The target is UPF0235 protein GX648_06580, from the TACK group.

Target sequence: MKINETKDGTTISIFVKPNSPKFKIEYDHEDIIVHSTEEPVKGKVNKEIIKEVGKLLGSKVEIISGLTSKQKVLLIINADKTDVEHTLKRAV

Starting nanobody, numbered sequentially along the chain: EVQLVESGGGLVQTGGSLRLSCTASGSIIDFAMWGWYRQVPGTQYELVAGITASGIPLYEDSVKGRFTISRDNAKNTLYLQMNSLKPEDTGMYYCAGFTVDDDDDSWGQGTQVTVSS

This is the structural model for those sequences.
Amino acid sequence: MKINETKDGTTISIFVKPNSPKFKIEYDHEDIIVHSTEEPVKGKVNKEIIKEVGKLLGSKVEIISGLTSKQKVLLIINADKTDVEHTLKRAV
Amino acid sequence: EVQLVESGGGLVQTGGSLRLSCTASGSIIDFAMWGWYRQVPGTQYELVAGITASGIPLYEDSVKGRFTISRDNAKNTLYLQMNSLKPEDTGMYYCAGFTVDDDDDSWGQGTQVTVSS
Repeated sequence: MKINETKDGTTISIFVKPNSPKFKIEYDHEDIIVHSTEEPVKGKVNKEIIKEVGKLLGSKVEIISGLTSKQKVLLIINADKTDVEHTLKRAV
Repeated sequence: EVQLVESGGGLVQTGGSLRLSCTASGSIIDFAMWGWYRQVPGTQYELVAGITASGIPLYEDSVKGRFTISRDNAKNTLYLQMNSLKPEDTGMYYCAGFTVDDDDDSWGQGTQVTVSS
């Protein structure tokens, strides 16, 4: 898994698949795949990711890399790495 | 509700510069992202640059190194400094912001940027 501790929280490296029938996060050979229900227009995918990942992890989420790319890095603000790992593994 | 007003667009030659401004009427504290989008008629909106709530600037690859996004909280204003402009940067530029828990994004009226060869 591409999960790293930082001074501001925990970062996760994700790959985004847009236009999915439902929002979900899957864990595939250490990769984190986020399925977004939105079309990749007008920032709708980014908005859904920030909202749904934040809801899942109980923390504020920011995109810090990959603004217009399917490969993104998220910052989970003030989140502990171990808590993030455990929550993502249970959600799969 | 937050109203966004853009300014600073215009006609400029290739290699030139423009600075776009977006002034918010109301609180921007709940914006998860405050950024710039552009559209050429007949195409989809392109997300150009954004600033996260914590102030991290992000850019799409084609503008990285040429554009600089910044925010002045005292003036409630978002800026986009556009340098080394190319004809493919031509489009209507919109300032937009969204909150995680709000159904409505805030969008400006747009400001036209035209880059001649």

Every structure and outcome here is a computed prediction, and none rests on a binding measurement.

## Step 1: Thr52→Ser + Leu58→Gly

The starting nanobody is the first baseline, and both edits fall in its CDR2 loop. Thr52 hydrogen-bonds to and rests against the target's Glu62, while Leu58 covers target Ile63, Ile64 and Leu67.

Predicted binding is reduced, so the baseline stays. The variant has no reliable pose from which to read new contacts. Glycine has no side chain, and uncovering that hydrophobic patch is one possible cost.

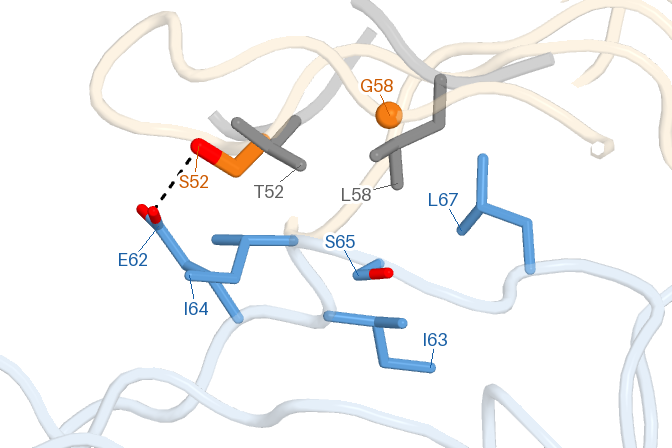
Thr52→Ser + Leu58→Gly, with old side chains in gray, new ones in orange, and target residues including Glu62, Ile64 and Leu67 in blue. The close-ups each come from a single predicted structure, whose polar contacts are dashed; the text goes by what most predictions agree on, which may be fewer bonds.

## Step 2: Ala53→Arg + Leu58→Gly

The same leucine is removed from the hydrophobic patch, now alongside an edit to CDR2's Ala53, which only grazes target Glu62.

Predicted binding is much weaker, and the pair is dropped. No dependable placement emerges. A long, positive arginine may be awkward near target Lys60, though either edit could be responsible.

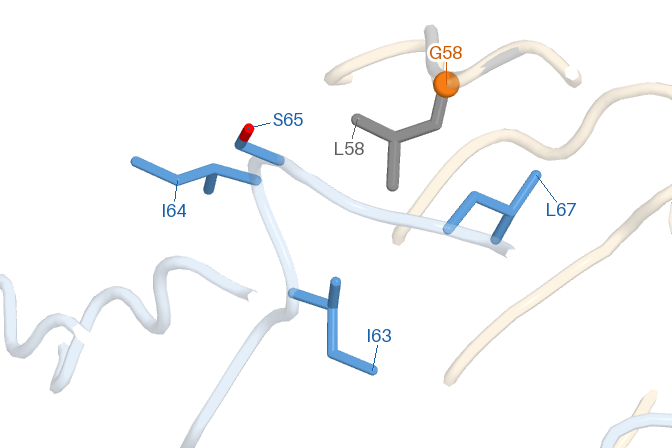
Leu58→Gly near target Ile63, Ile64 and Leu67, with the variant overlaid on the baseline pose.

## Step 3: Ala53→Arg + Ile56→Tyr

Two CDR2 side chains grow: Ala53, at the edge of target Glu62, and Ile56, which lies against target Ile64.

The modelled interface deteriorates sharply, and neither edit is kept. With the pose uncertain, crowding from the two bulky residues is only a guess at the cause.

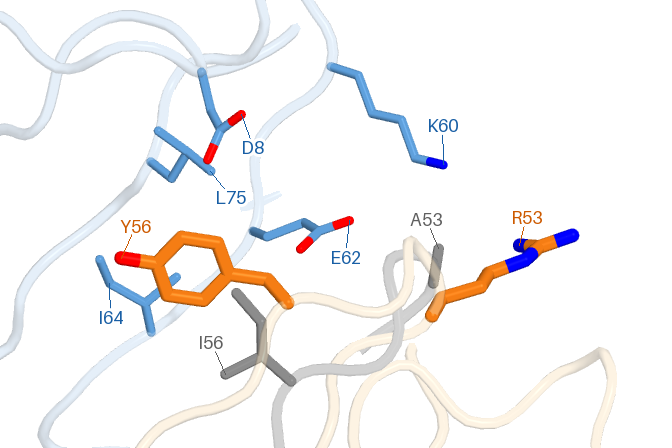
Ala53→Arg + Ile56→Tyr, shown with target residues including Lys60, Glu62 and Ile64.

## Step 4: Leu58→Gly + Val100→Ile

Leu58 again gives up the side chain that meets target Ile63, Ile64 and Leu67. In the binder's CDR3, Val100, which leans on target Lys51, gains a carbon.

This combination is expected to hurt and is set aside. Its contacts cannot be assigned with confidence, so lost packing in CDR2 and a tight fit in CDR3 both remain possible explanations.

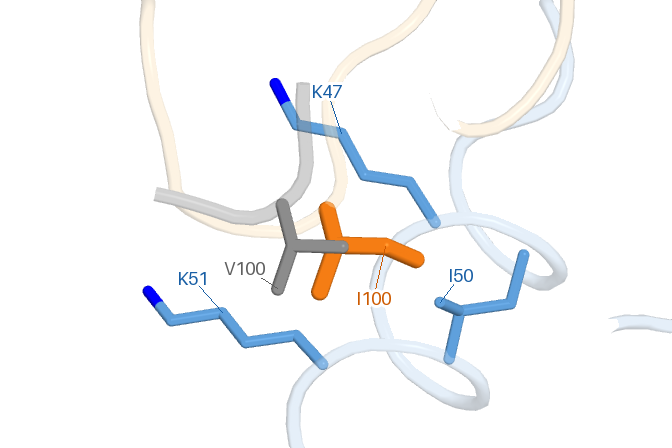
Val100→Ile beside target Lys47, Ile50 and Lys51, superimposed on the baseline pose.

## Step 5: Ile56→Tyr + Leu58→Gly

These edits redistribute bulk along CDR2. Ile56 and Leu58 both touch target Ile64, and the leucine also reaches target Ile63 and Leu67.

Predicted binding is essentially unchanged, so the baseline holds. Tyr56 keeps the contact with target Ile64, while Gly58 only brushes target Leu67. The binder's Met33 now settles against that leucine, and its Asp102 loses a backbone hydrogen bond to target Lys47. Gains and losses may cancel, which suggests that neighbours can stand in for Leu58.

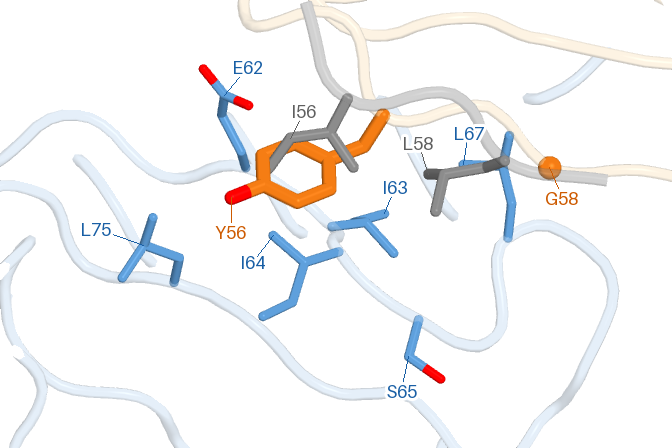
Ile56→Tyr + Leu58→Gly, with target residues including Ile63, Ile64 and Leu67.

## Step 6: Ala53→Arg

The binder's Ala53, with its faint contact to target Glu62, is now edited alone.

Predicted binding is weaker, and alanine stays. Arginine is therefore a liability by itself on this baseline. Repulsion from target Lys60 is plausible, but there is no trustworthy pose to confirm it.

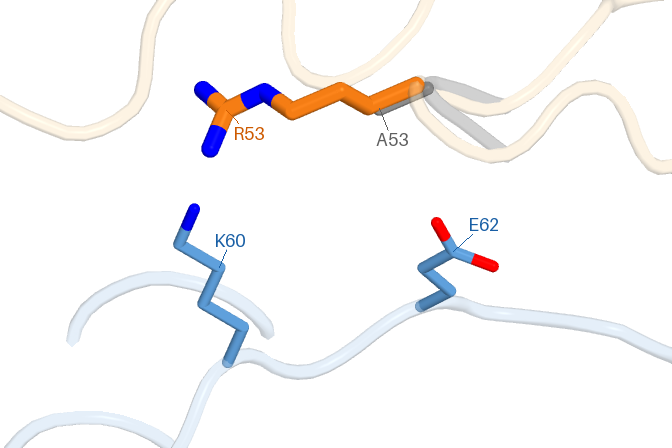
Ala53→Arg next to target Lys60 and Glu62.

## Step 7: Ala53→Ser + Asp105→Asn

Ala53, beside target Glu62, gains a hydroxyl group. CDR3's Asp105, which forms a salt bridge with target Lys47, becomes a neutral amide of similar shape.

The pair reduces predicted binding and is discarded. The complex is too uncertain to inspect. Asparagine cannot form a salt bridge, making the lost charge a likely cause, although the serine may contribute.

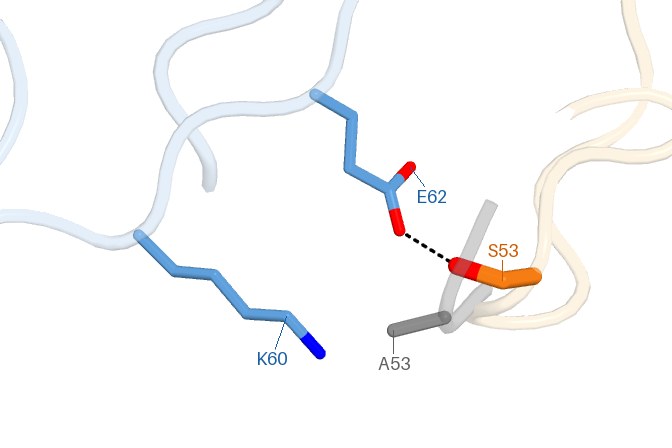
Ala53→Ser, shown with target Lys60 and Glu62.

## Step 8: Thr99→Glu

Thr99 sits in CDR3 and makes only glancing contact with target Lys47. The edit gives it a negative charge.

Predicted binding is improved, and Glu99 enters the baseline. Its contact with that lysine is just as marginal, so direct contacts do not explain the gain. Charges act over a distance, however, and another acid may suit a target surface bearing Lys47 and Lys51.

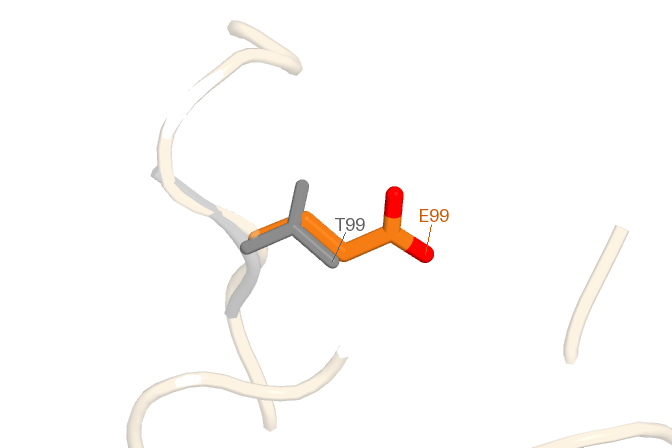
Thr99→Glu, with no target residue near enough to be drawn.

## Step 9: Thr52→Ser + Asp102→Glu

Both edits are conservative. The binder's Thr52 hydrogen-bonds to and lies against target Glu62, and its Asp102 has a backbone hydrogen bond to target Lys47.

There is no appreciable change in predicted binding, and the baseline is retained. Ser52 and Glu102 preserve these interactions, probably because serine keeps the hydroxyl and a backbone bond depends little on side-chain length.

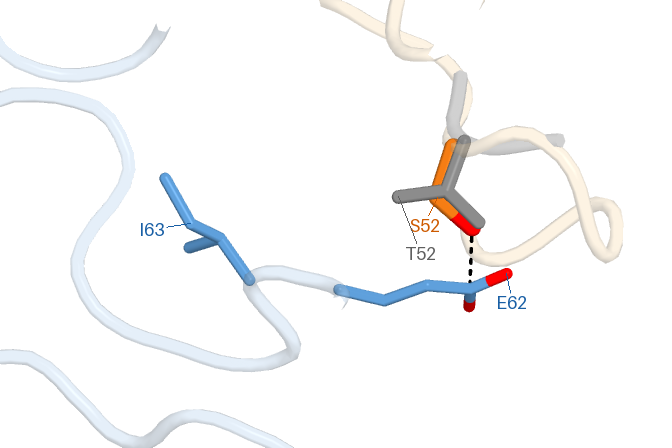
Thr52→Ser beside target Glu62 and Ile63.

## Step 10: Leu58→Phe + Asp103→Gly

An aromatic ring replaces Leu58 over target Ile63, Ile64 and Leu67. CDR3's Asp103, which scarcely reaches target Lys47, loses its side chain.

These edits are expected to hurt badly and are not carried forward. No clear binding pose is found. The ring may fit poorly, or the glycine may loosen CDR3 while removing a useful negative charge.

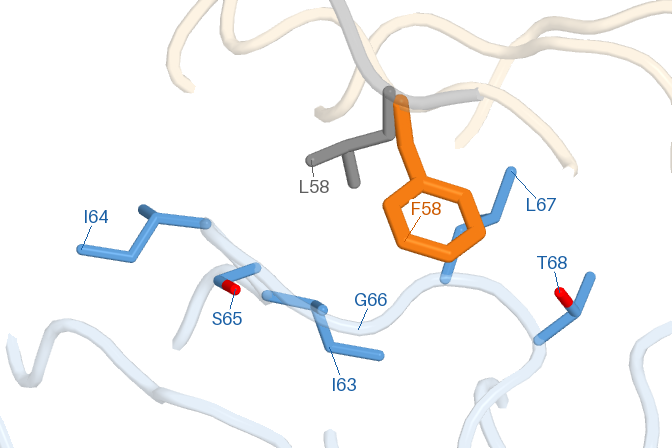
Leu58→Phe overlaid on the baseline pose, with the target stretch from Ile63 to Thr68.

## Step 11: Thr52→Ala + Ser54→Asp

In CDR2, Thr52 and Ser54 both hydrogen-bond to target Glu62, and the serine adds a backbone bond to it.

Predicted binding becomes far weaker, leaving the baseline as it is. Although the new geometry is unresolved, chemistry suggests a reason: alanine removes a hydrogen-bond donor, and aspartate replaces another with a negative charge facing the target's carboxylate.

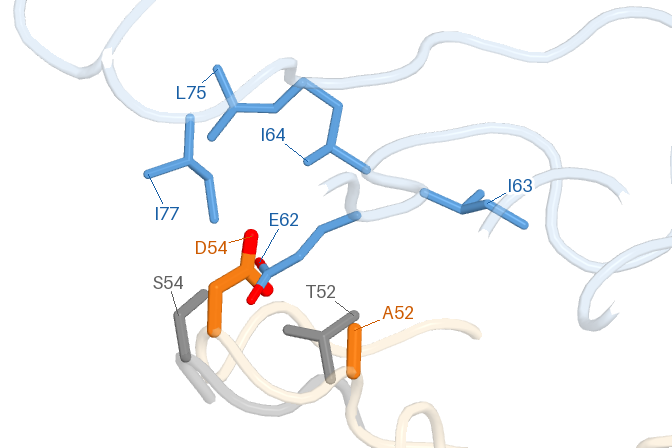
Thr52→Ala + Ser54→Asp around target Glu62 and Ile64, with the variant placed on the baseline pose.

## Step 12: Tyr59→Ser + Phe98→Leu

The binder loses two aromatic rings. Tyr59 in CDR2 just skims target Leu67, whereas Phe98 in CDR3 presses against target Lys47 and Ile50.

The modelled interface deteriorates, so both rings stay. The variant cannot be positioned reliably. Leucine may cover the target less fully than phenylalanine, but a supporting role for Tyr59 cannot be excluded.

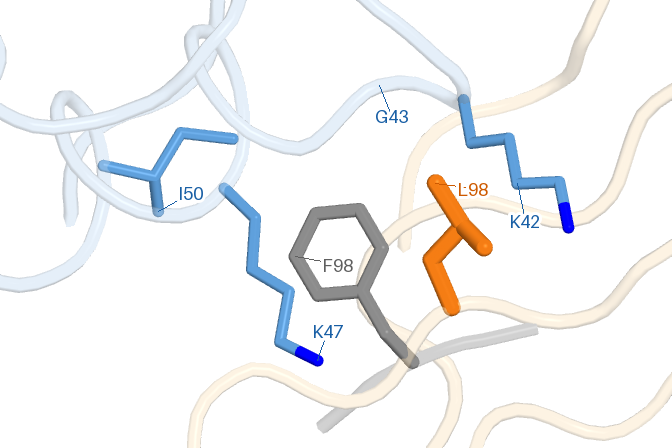
Phe98→Leu, with target Lys42, Gly43, Lys47 and Ile50.

## Step 13: Ala32→Asp + Met33→Gln

These edits make CDR1 more polar. Ala32 has no consistent target contact, and Met33 lightly touches target Leu67.

Predicted binding is stronger, and both edits join the baseline. Asp32 just reaches target Lys60, Gln33 brushes target Asn46 and Leu67, and the binder's Val100 gains packing against target Ile50. Charge attraction and a polar partner for the asparagine could each help, but their shares cannot be separated.

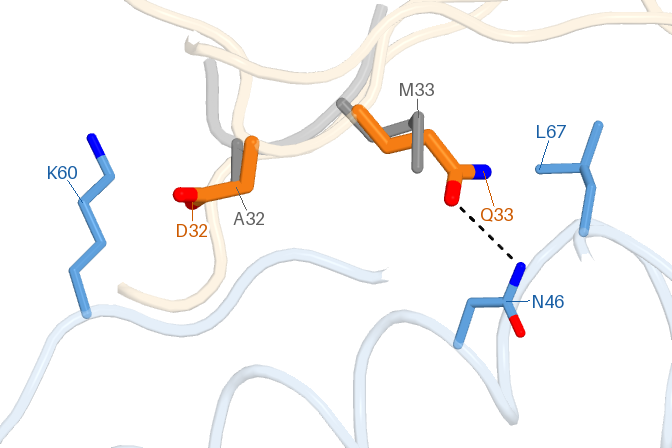
Ala32→Asp + Met33→Gln near target Asn46, Lys60 and Leu67.

## Step 14: Ala53→Arg + Glu99→Asp

On this baseline, Ala53 lies at the fringe of target Lys60 and Glu62. Glu99, marginally touching target Lys47, is shortened but keeps its charge.

The modelled interface improves, making this the new baseline. Asp99 remains peripheral, and the binder's Val100 now also meets target Lys47. Arg53 sits close to target Lys60, a like-charge pairing that does not explain a gain. Since arginine alone is unfavourable in step 6, the binder's Asp32 may now soften the repulsion, or the benefit of Asp99 may outweigh it.

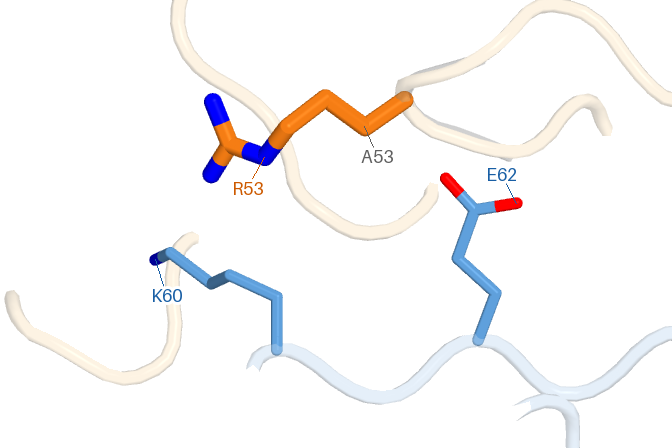
Ala53→Arg, with target Lys60 and Glu62 alongside.

## Step 15: Gln33→Asn + Val100→Ile

By now the binder's Gln33 hydrogen-bonds to target Asn46, and its Val100 nestles among Lys47, Ile50 and Lys51 on the target helix. The first side chain shrinks and the second grows.

Predicted binding is greatly reduced, and the edits are rejected. No convincing pose remains. Asparagine may fall short of its partner, or isoleucine may overfill a snug site. The latter would also fit step 4, but Ile100 is never tested alone.

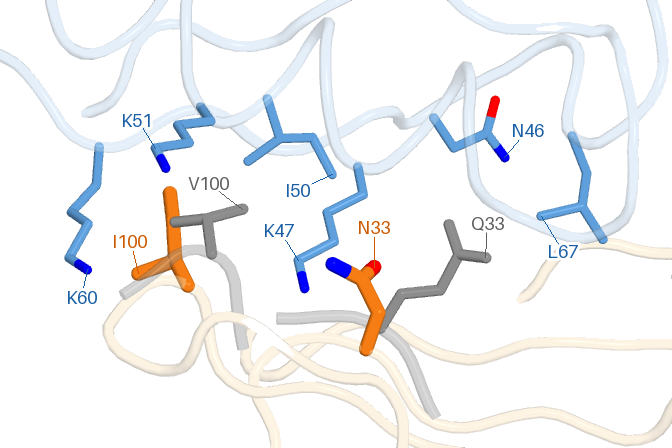
Gln33→Asn + Val100→Ile superimposed on the baseline pose, with target residues including Asn46, Lys47, Ile50 and Lys51.

## Step 16: Ile56→Tyr + Leu58→Gly

The pair from step 5 returns on the current baseline. Ile56 still rests on target Ile64, and Leu58 on target Ile63, Ile64 and Leu67.

Predicted binding is improved, and both edits are kept. Tyr56 spans target Glu62 and Ile64, while Gly58 hardly meets target Leu67. The binder's Thr52 now packs against that leucine, and its Gln44 regains contact with target Val41. Target Thr68 trades its contact with binder Glu60 for a backbone hydrogen bond with binder Tyr59. Glycine may let the chain settle closer while tyrosine supplies packing, a benefit that seems to depend on the intervening edits.

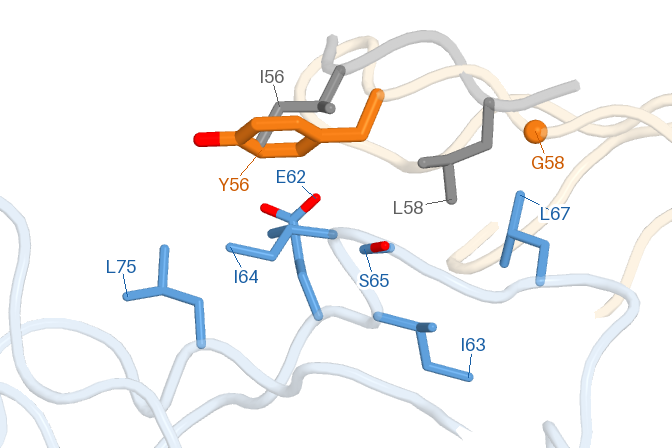
Ile56→Tyr + Leu58→Gly beside target residues including Glu62, Ile64 and Leu67.

## The resulting design

The best design carries Ala32→Asp + Met33→Gln + Ala53→Arg + Ile56→Tyr + Leu58→Gly + Thr99→Asp. Its predicted binding is much stronger than the starting nanobody's, and its interface is modelled with moderate confidence.

Final sequence: EVQLVESGGGLVQTGGSLRLSCTASGSIIDFDQWGWYRQVPGTQYELVAGITRSGYPGYEDSVKGRFTISRDNAKNTLYLQMNSLKPEDTGMYYCAGFDVDDDDDSWGQGTQVTVSS

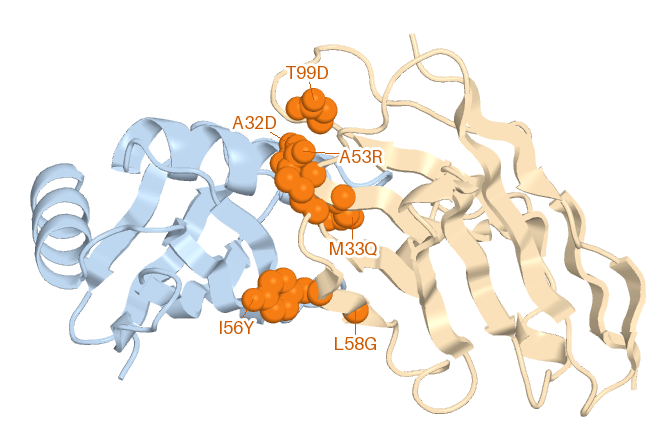
The whole final complex, with the target in pale blue, the binder in pale orange and side chains that differ from the start as orange spheres.

## What this target wants from a binder

At the target's helix, the predictions favor hydrophobic packing bordered by acids. The binder's Phe98 and Val100 cover target Ile50 and the neighbouring lysines. Its Asp105 and Asp101 form salt bridges with target Lys47 and Lys60 respectively, and an acid at binder position 99 is favored despite little contact. In CDR1, Asp32 and Gln33 are favored as a pair, with the glutamine bonding to target Asn46.

At the target's strand, they favor small hydroxyl side chains at binder positions 52 and 54 to hold target Glu62. Target Ile64 and its neighbours suit either Ile56 with Leu58 or, better in the final setting, Tyr56 with Gly58. The binder's framework matters too: Tyr37, Tyr45 and Trp107 surround target Lys42, and Leu47 meets target Leu67 and Thr68.

The predictions argue against replacing the hydroxyls facing target Glu62 with alanine and an acid. They also disfavor neutralizing binder Asp103 or Asp105, shrinking Phe98, Tyr59 or Gln33, and enlarging Leu58 or Val100, although all these warnings come from paired edits. Binder Arg53 and Gly58 are favored only in particular company, so neither should be expected to help on its own.